Student: How does a binder cover exposed hydrophobic side chains while accommodating the charged and polar groups around them? That is the problem on this DUF3037 domain-containing protein from Flavobacterium.

The target sequence is: MESKAVTQERITFREVYIFDMEILQNIFIQNMHEKAEDKMLFGIPFLLCKKDNNINAFASLILNQSNEIEFKIYDDGSLTNENITAFNDYIKKFLKKKRSANFYNAAQLKQSTEHFVHCLSF

The starting 67-residue minibinder is: MKKYSEFTPLKKRLAEFFYEENPKQIEKAKKKYLKENGLPSKGPSKERILEVTDEISIADLFEIFLQ

Structure prediction before any mutation:
Amino acid sequence: MESKAVTQERITFREVYIFDMEILQNIFIQNMHEKAEDKMLFGIPFLLCKKDNNINAFASLILNQSNEIEFKIYDDGSLTNENITAFNDYIKKFLKKKRSANFYNAAQLKQSTEHFVHCLSF
Amino acid sequence: MKKYSEFTPLKKRLAEFFYEENPKQIEKAKKKYLKENGLPSKGPSKERILEVTDEISIADLFEIFLQ
Repeated sequence: MESKAVTQERITFREVYIFDMEILQNIFIQNMHEKAEDKMLFGIPFLLCKKDNNINAFASLILNQSNEIEFKIYDDGSLTNENITAFNDYIKKFLKKKRSANFYNAAQLKQSTEHFVHCLSF
Repeated sequence: MKKYSEFTPLKKRLAEFFYEENPKQIEKAKKKYLKENGLPSKGPSKERILEVTDEISIADLFEIFLQ
């Protein structure tokens, strides 16, 4: 019976900080290509996923086509389906906590997003 | 905690964004943060307040900003 490899990939989750933003912009562009020109789709980032000490995905609050709040995961394509499922579960736990109005007031999220993405450089 | 002079242009814009939108409320919340972390809270420079912004998550910054 063989032991498990000690080199197994590590997946960790944490909140987003302003120092993450250059990396998140790159992931968004990789994911969205031409659609990245619509900076409102970037949303308000709040969680990220690391694999082997690299940031490979993040979650943002966005407004869908019905003007409702949802979260969207942007990834660089390096994560397995199991990794994405785990990140999704972590996000759902995070959303159970009461947060700012960006999480439950669509008009507020729209205004916050308009002002926030104006700072982005892509 | 990184010094403000080491911030990239993007980090400077984002730190200023959170400061400029609600300066009184942000200053109060950031002073509280400094106090809770055992740092001097009375009379911090604008530069010091902007540096603290890098230590607070975006979700928490909006929680402070939108109060």

Tutor: We can compare each candidate, carrying mutations in the binder, with the reference, meaning the best design so far. All structures and binding effects here are computed, not measured.

Student: Binder Lys11, in helix 1, rests against target Phe19. Would K11E help or hurt the interaction?

Tutor: It is predicted to help, and this candidate becomes the reference. Glu11 touches both Ile18 and Phe19 of the target. The added contact may contribute, though no salt bridge appears to explain a preference for negative charge.

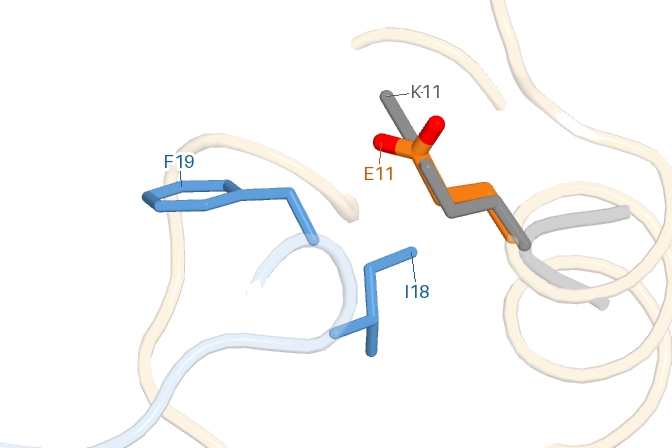
K11E beside target Ile18 and Phe19, with the old side chain gray, the new one orange and target residues blue. Throughout, dashed lines are the polar contacts of just the one model drawn; some don't hold up in repeat predictions, and the text doesn't count them.

Student: Binder Arg13 hydrogen-bonds to target Ser121 and the Cys119 backbone, while binder Leu14 meets target Ile18, Met21, Phe116 and Leu120. Does R13E with L14V improve binding?

Tutor: No, predicted binding is far worse. Glu13 loses both hydrogen bonds, and Val14 reaches only target Ile18 and Phe116. Either the lost bonds or the thinner packing could be responsible.

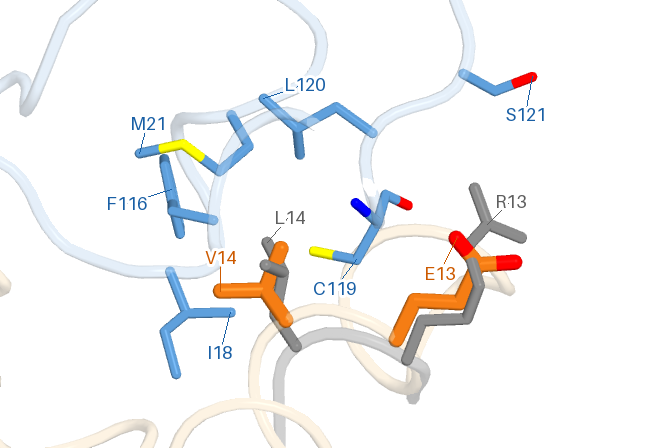
R13E and L14V with target Ile18, Met21, Phe116, Cys119, Leu120 and Ser121.

Student: Binder Ile56, in a loop, grazes target Tyr17, and binder Phe65, in helix 4, has no lasting target contact. Would I56F with F65I count as affinity-maturing?

Tutor: Yes, predicted affinity rises greatly, and both mutations carry forward. Neither position gains contacts, but binder Phe7 and Asp54 now meet target Ile18, and binder Ala59 meets target Phe103. The binder may settle differently, though the local contacts leave the gain unexplained.

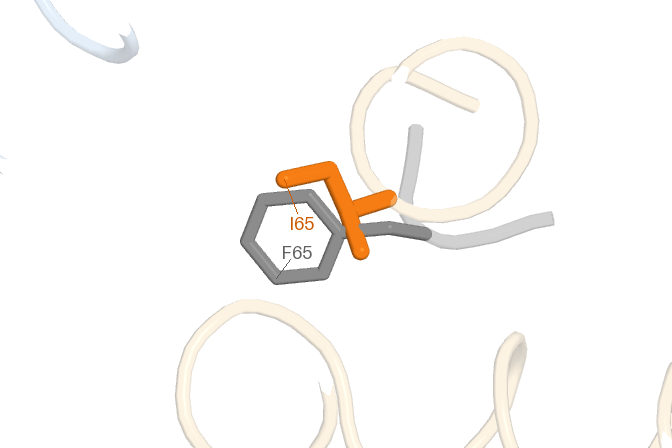
F65I, with no target residue near enough to draw.

Student: Binder Phe7 leans on target Ile18, and binder Glu21 touches and hydrogen-bonds to target His115. What is the expected effect of F7G with E21D?

Tutor: They are expected to diminish binding greatly. This candidate cannot be placed reliably on the target, so its contacts are unknown. Removing a ring and shortening a hydrogen-bonding side chain could each be costly.

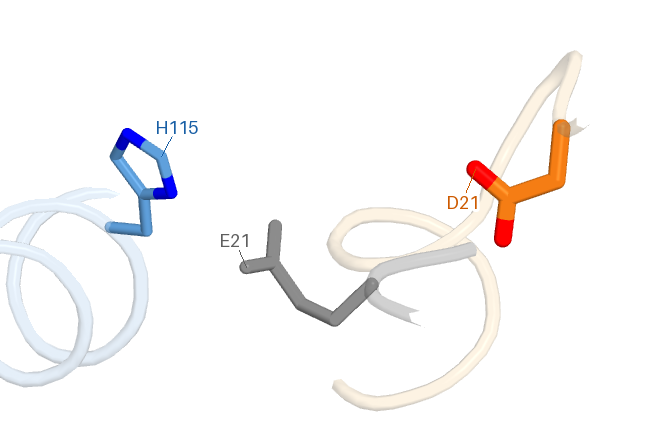
E21D near target His115, with the candidate laid onto the reference's pose.

Student: Binder Asp54, in helix 3, lies against target Ile18 and Phe19. Would D54T help or hurt?

Tutor: Neither, really, by prediction, so the reference stands. Thr54 keeps only target Ile18. Other binder contacts with that residue come and go, perhaps balancing out.

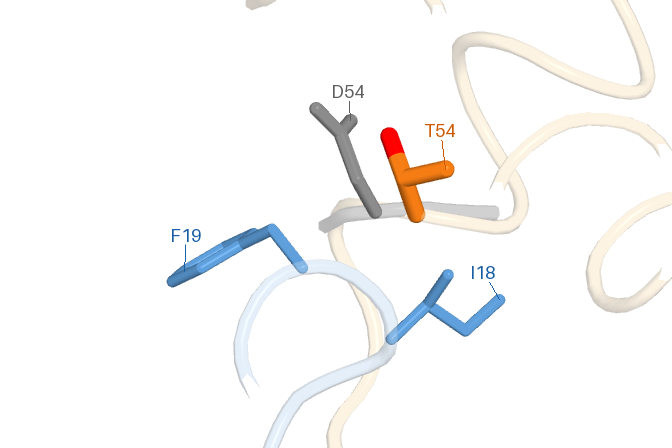
D54T beside target Ile18 and Phe19.

Student: Binder Phe62, in helix 4, nestles among target Ile44, Phe103, Ser112 and Phe116. Does F62H improve binding?

Tutor: No, it is modelled as roughly neutral and is not kept. His62 retains target Ile44 and Phe116, suggesting that a smaller, more polar ring supplies enough packing.

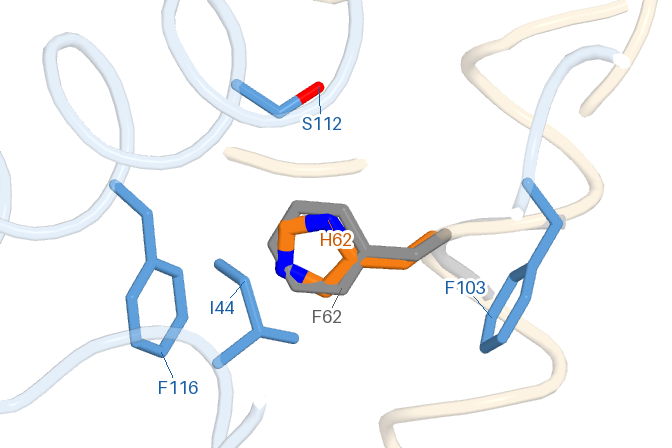
F62H among target Ile44, Phe103, Ser112 and Phe116.

Student: Binder Leu66 touches target Asn102 and Gln108, with a backbone hydrogen bond to the former. Would L66V mature affinity?

Tutor: No, computed affinity stays flat. Val66 touches target Ser100 and Gln108, while the hydrogen bond and the binder's contacts with target Phe103 disappear. These interactions seem dispensable or replaceable.

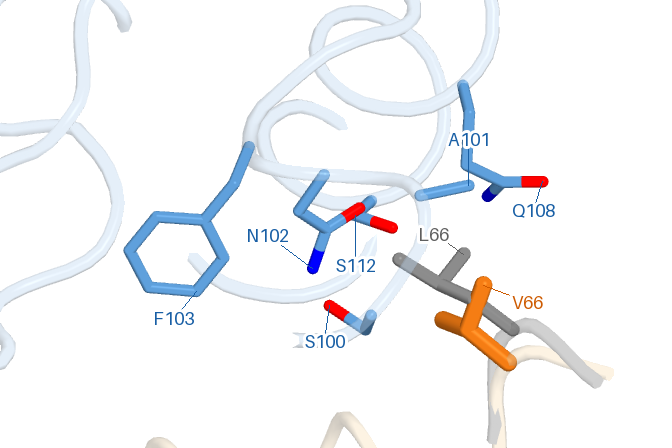
L66V with nearby target residues, including Ser100, Asn102, Phe103 and Gln108.

Student: Binder Leu14 sits against target Ile18, Met21, Phe116 and Leu120, and binder Phe18 also meets Phe116. What should I expect from L14F with F18N?

Tutor: Expect greatly diminished binding. Phe14 trades target Leu120 for Cys119, while binder Asn18 makes no stable contact. Losing an aromatic ring beside target Phe116 is a plausible cause, but the mutations are not separated here.

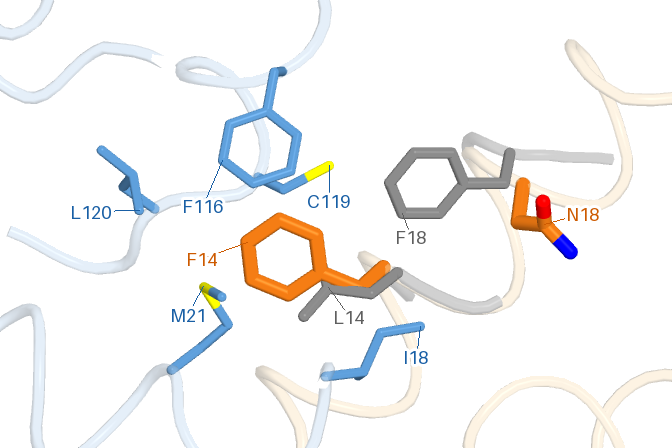
L14F and F18N with target Ile18, Met21, Phe116, Cys119 and Leu120.

Student: Binder Lys30, in helix 2, has no persistent target contact, while binder Asp54 still meets target Ile18 and Phe19. Would K30A with D54M help or hurt?

Tutor: The pair is predicted to help and enters the reference. Ala30 stays off the interface, Met54 keeps the same partners, and binder Phe18 and Leu61 gain contact with target Ile18. Methionine probably suits this greasy surface better than a carboxylate, although K30A may contribute.

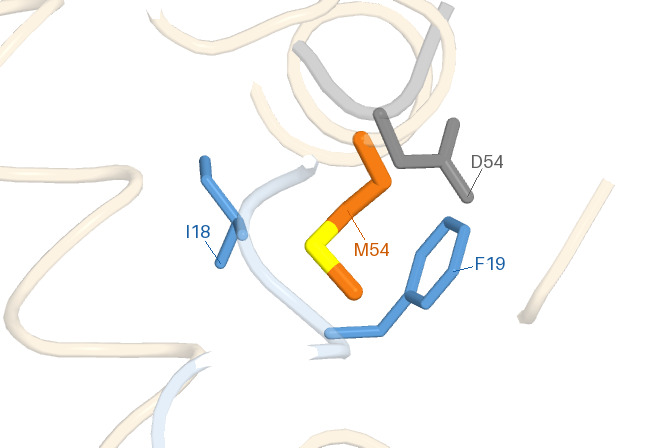
D54M beside target Ile18 and Phe19.

Student: Binder Ser57, in the loop before helix 4, touches target Glu15 and Tyr17 and hydrogen-bonds to that glutamate. Does S57M improve binding?

Tutor: No, it makes predicted binding worse. Met57 keeps both neighbours but has no hydroxyl to donate the hydrogen bond, which may account for the cost.

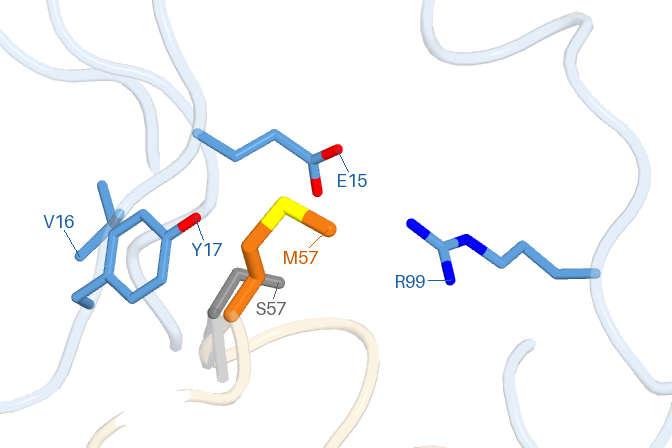
S57M with target Glu15, Val16, Tyr17 and Arg99.

Student: Binder Glu21 now only brushes target His115. Binder Ile58 contacts target Val16, Tyr17, Ile18 and Met21, bonding backbone to backbone with Val16. Would E21L with I58V be affinity-maturing?

Tutor: No, the pair erodes predicted affinity. Leu21 remains marginal, and Val58 keeps the backbone hydrogen bond but loses target Ile18 and Met21. Valine may be too short to fill that space.

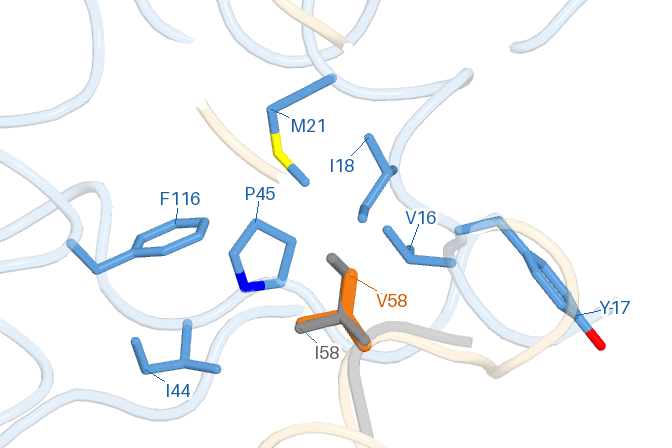
I58V with surrounding target residues, including Val16, Tyr17, Ile18 and Met21.

Student: Binder Leu10 touches target Met21 and Glu22, and binder Glu11 touches target Ile18 and Phe19. What is the expected effect of L10K with E11Y?

Tutor: Essentially none is expected. Lys10 loses target Met21 but hydrogen-bonds to target Gln25 and the Leu120 backbone, while Tyr11 keeps only target Phe19. New polar bonds may offset lost packing.

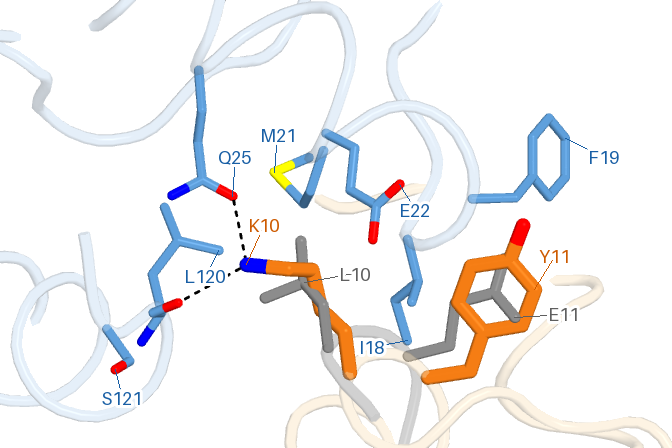
L10K and E11Y with target residues including Ile18, Phe19, Met21, Glu22, Gln25 and Leu120.

Student: Binder Leu14 now meets target Ile18, Met21, Phe116 and Cys119, and binder Ser57 still bonds to target Glu15. Would L14F with S57Y help or hurt?

Tutor: Neither, in the predictions. Phe14 adds target Leu120, while Tyr57 touches target Glu15 and Tyr17 without the hydrogen bond. Extra packing may compensate for that loss. This also points toward F18N as the trouble in the earlier pairing with L14F.

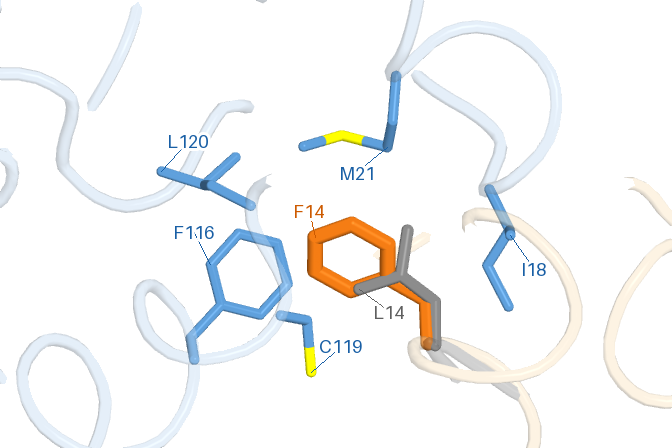
L14F among target Ile18, Met21, Phe116, Cys119 and Leu120.

Student: Binder Thr53 skims target Ile18, and binder Met54 covers target Ile18 and Phe19. Does T53K with M54W improve binding?

Tutor: No, modelled binding is worse. Lys53 stays peripheral, and Trp54 holds only target Phe19. The rigid indole may fit less well than flexible methionine, though the added charge could also matter.

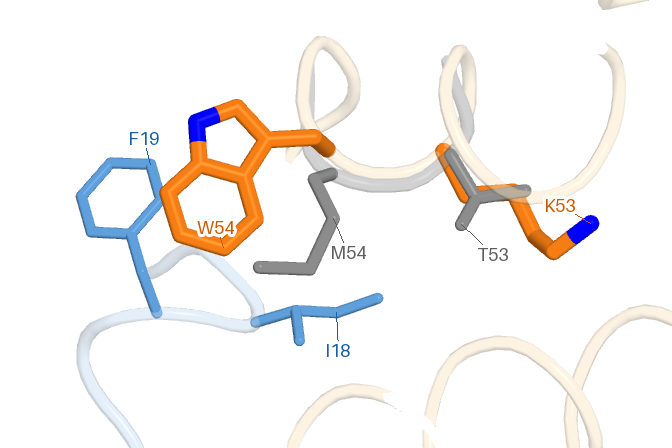
T53K and M54W beside target Ile18 and Phe19.

Student: Binder Ala15 scarcely reaches target Ile18. Binder Glu63 lies against target Arg99 and Ser100, forming a salt bridge with the arginine. Would A15W with E63Q mature affinity?

Tutor: No, predicted affinity erodes. Binder Trp15 gains no packing, and Gln63 merely grazes target Lys98. Losing the salt bridge is a likely reason, though tryptophan's bulk cannot be excluded.

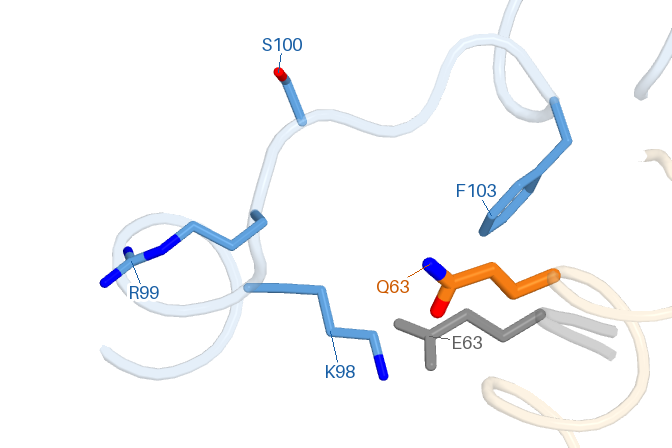
E63Q with target Lys98, Arg99, Ser100 and Phe103.

Student: Binder Leu61 touches target Ile18, and binder Phe62 touches target Ile44, Ser112 and Phe116. What should L61F with F62N do?

Tutor: They are expected to diminish binding. Phe61 keeps target Ile18, but Asn62 gives up the ring's contacts for a hydrogen bond to target Asn102. Since histidine is tolerated there, the loss of ring packing seems the likelier cause.

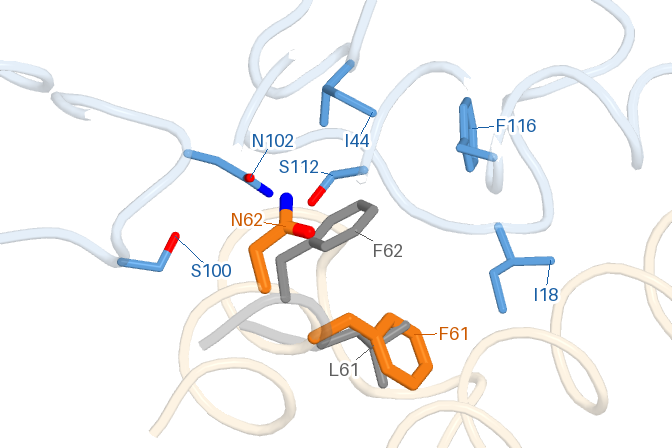
L61F and F62N with target Ile18, Ile44, Ser100, Asn102, Ser112 and Phe116.

Student: Binder Asp60 forms a salt bridge with target Arg99 but sits near the like-charged target Glu15. Binder Leu66 touches target Gln108. Would D60E with L66S help or hurt?

Tutor: Neither, by prediction. Glu60 stays near target Glu15 and loses the bridge, while Ser66 just brushes target Ser100. Apparently neither lost interaction carries much weight.

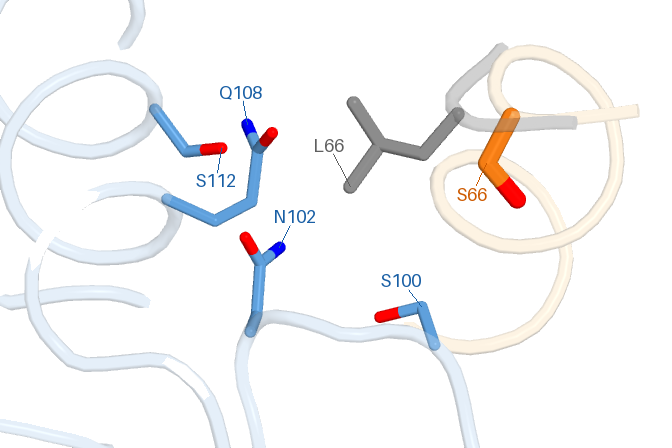
L66S with target Ser100, Asn102, Gln108 and Ser112.

Student: Which candidate ranks best overall?

Tutor: The one carrying K11E, K30A, D54M, I56F and F65I. It is predicted to bind far better than the start, with a confidently modelled interface.

Its sequence is: MKKYSEFTPLEKRLAEFFYEENPKQIEKAAKKYLKENGLPSKGPSKERILEVTMEFSIADLFEIILQ

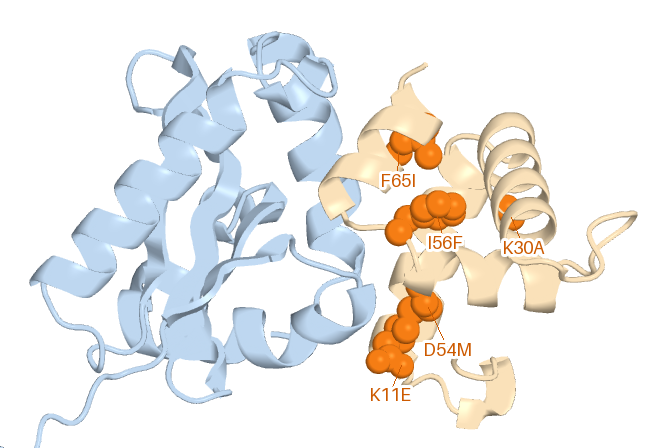
The final complex, with the target pale blue, the binder pale orange and side chains that differ from the start as orange spheres.

Student: What does this target want from a binder?

Tutor: The predictions favor hydrophobic cover over target Ile18, Phe19, Met21 and Phe116. On the binder, that means leucine or possibly phenylalanine at 14, rings at 17, 18 and 62, methionine at 54 and isoleucine at 58, though Phe17 is supported by its contacts alone. They also favor glutamate over lysine at 11, and Phe56 together with Ile65, despite that pair's scant direct contact.

Around this core, they favor binder Arg13 bonding to the backbone of target Cys119, binder Ser57 bonding to target Glu15, and binder Glu63 pairing with target Arg99. Binder positions 60 and 66 appear more forgiving. Much of the evidence comes from paired mutations, but it argues against shrinking binder residues 14 or 58, replacing the rings at 18 or 62 with asparagine, putting tryptophan at 54, combining F7G with E21D, or giving up those polar bonds without compensation.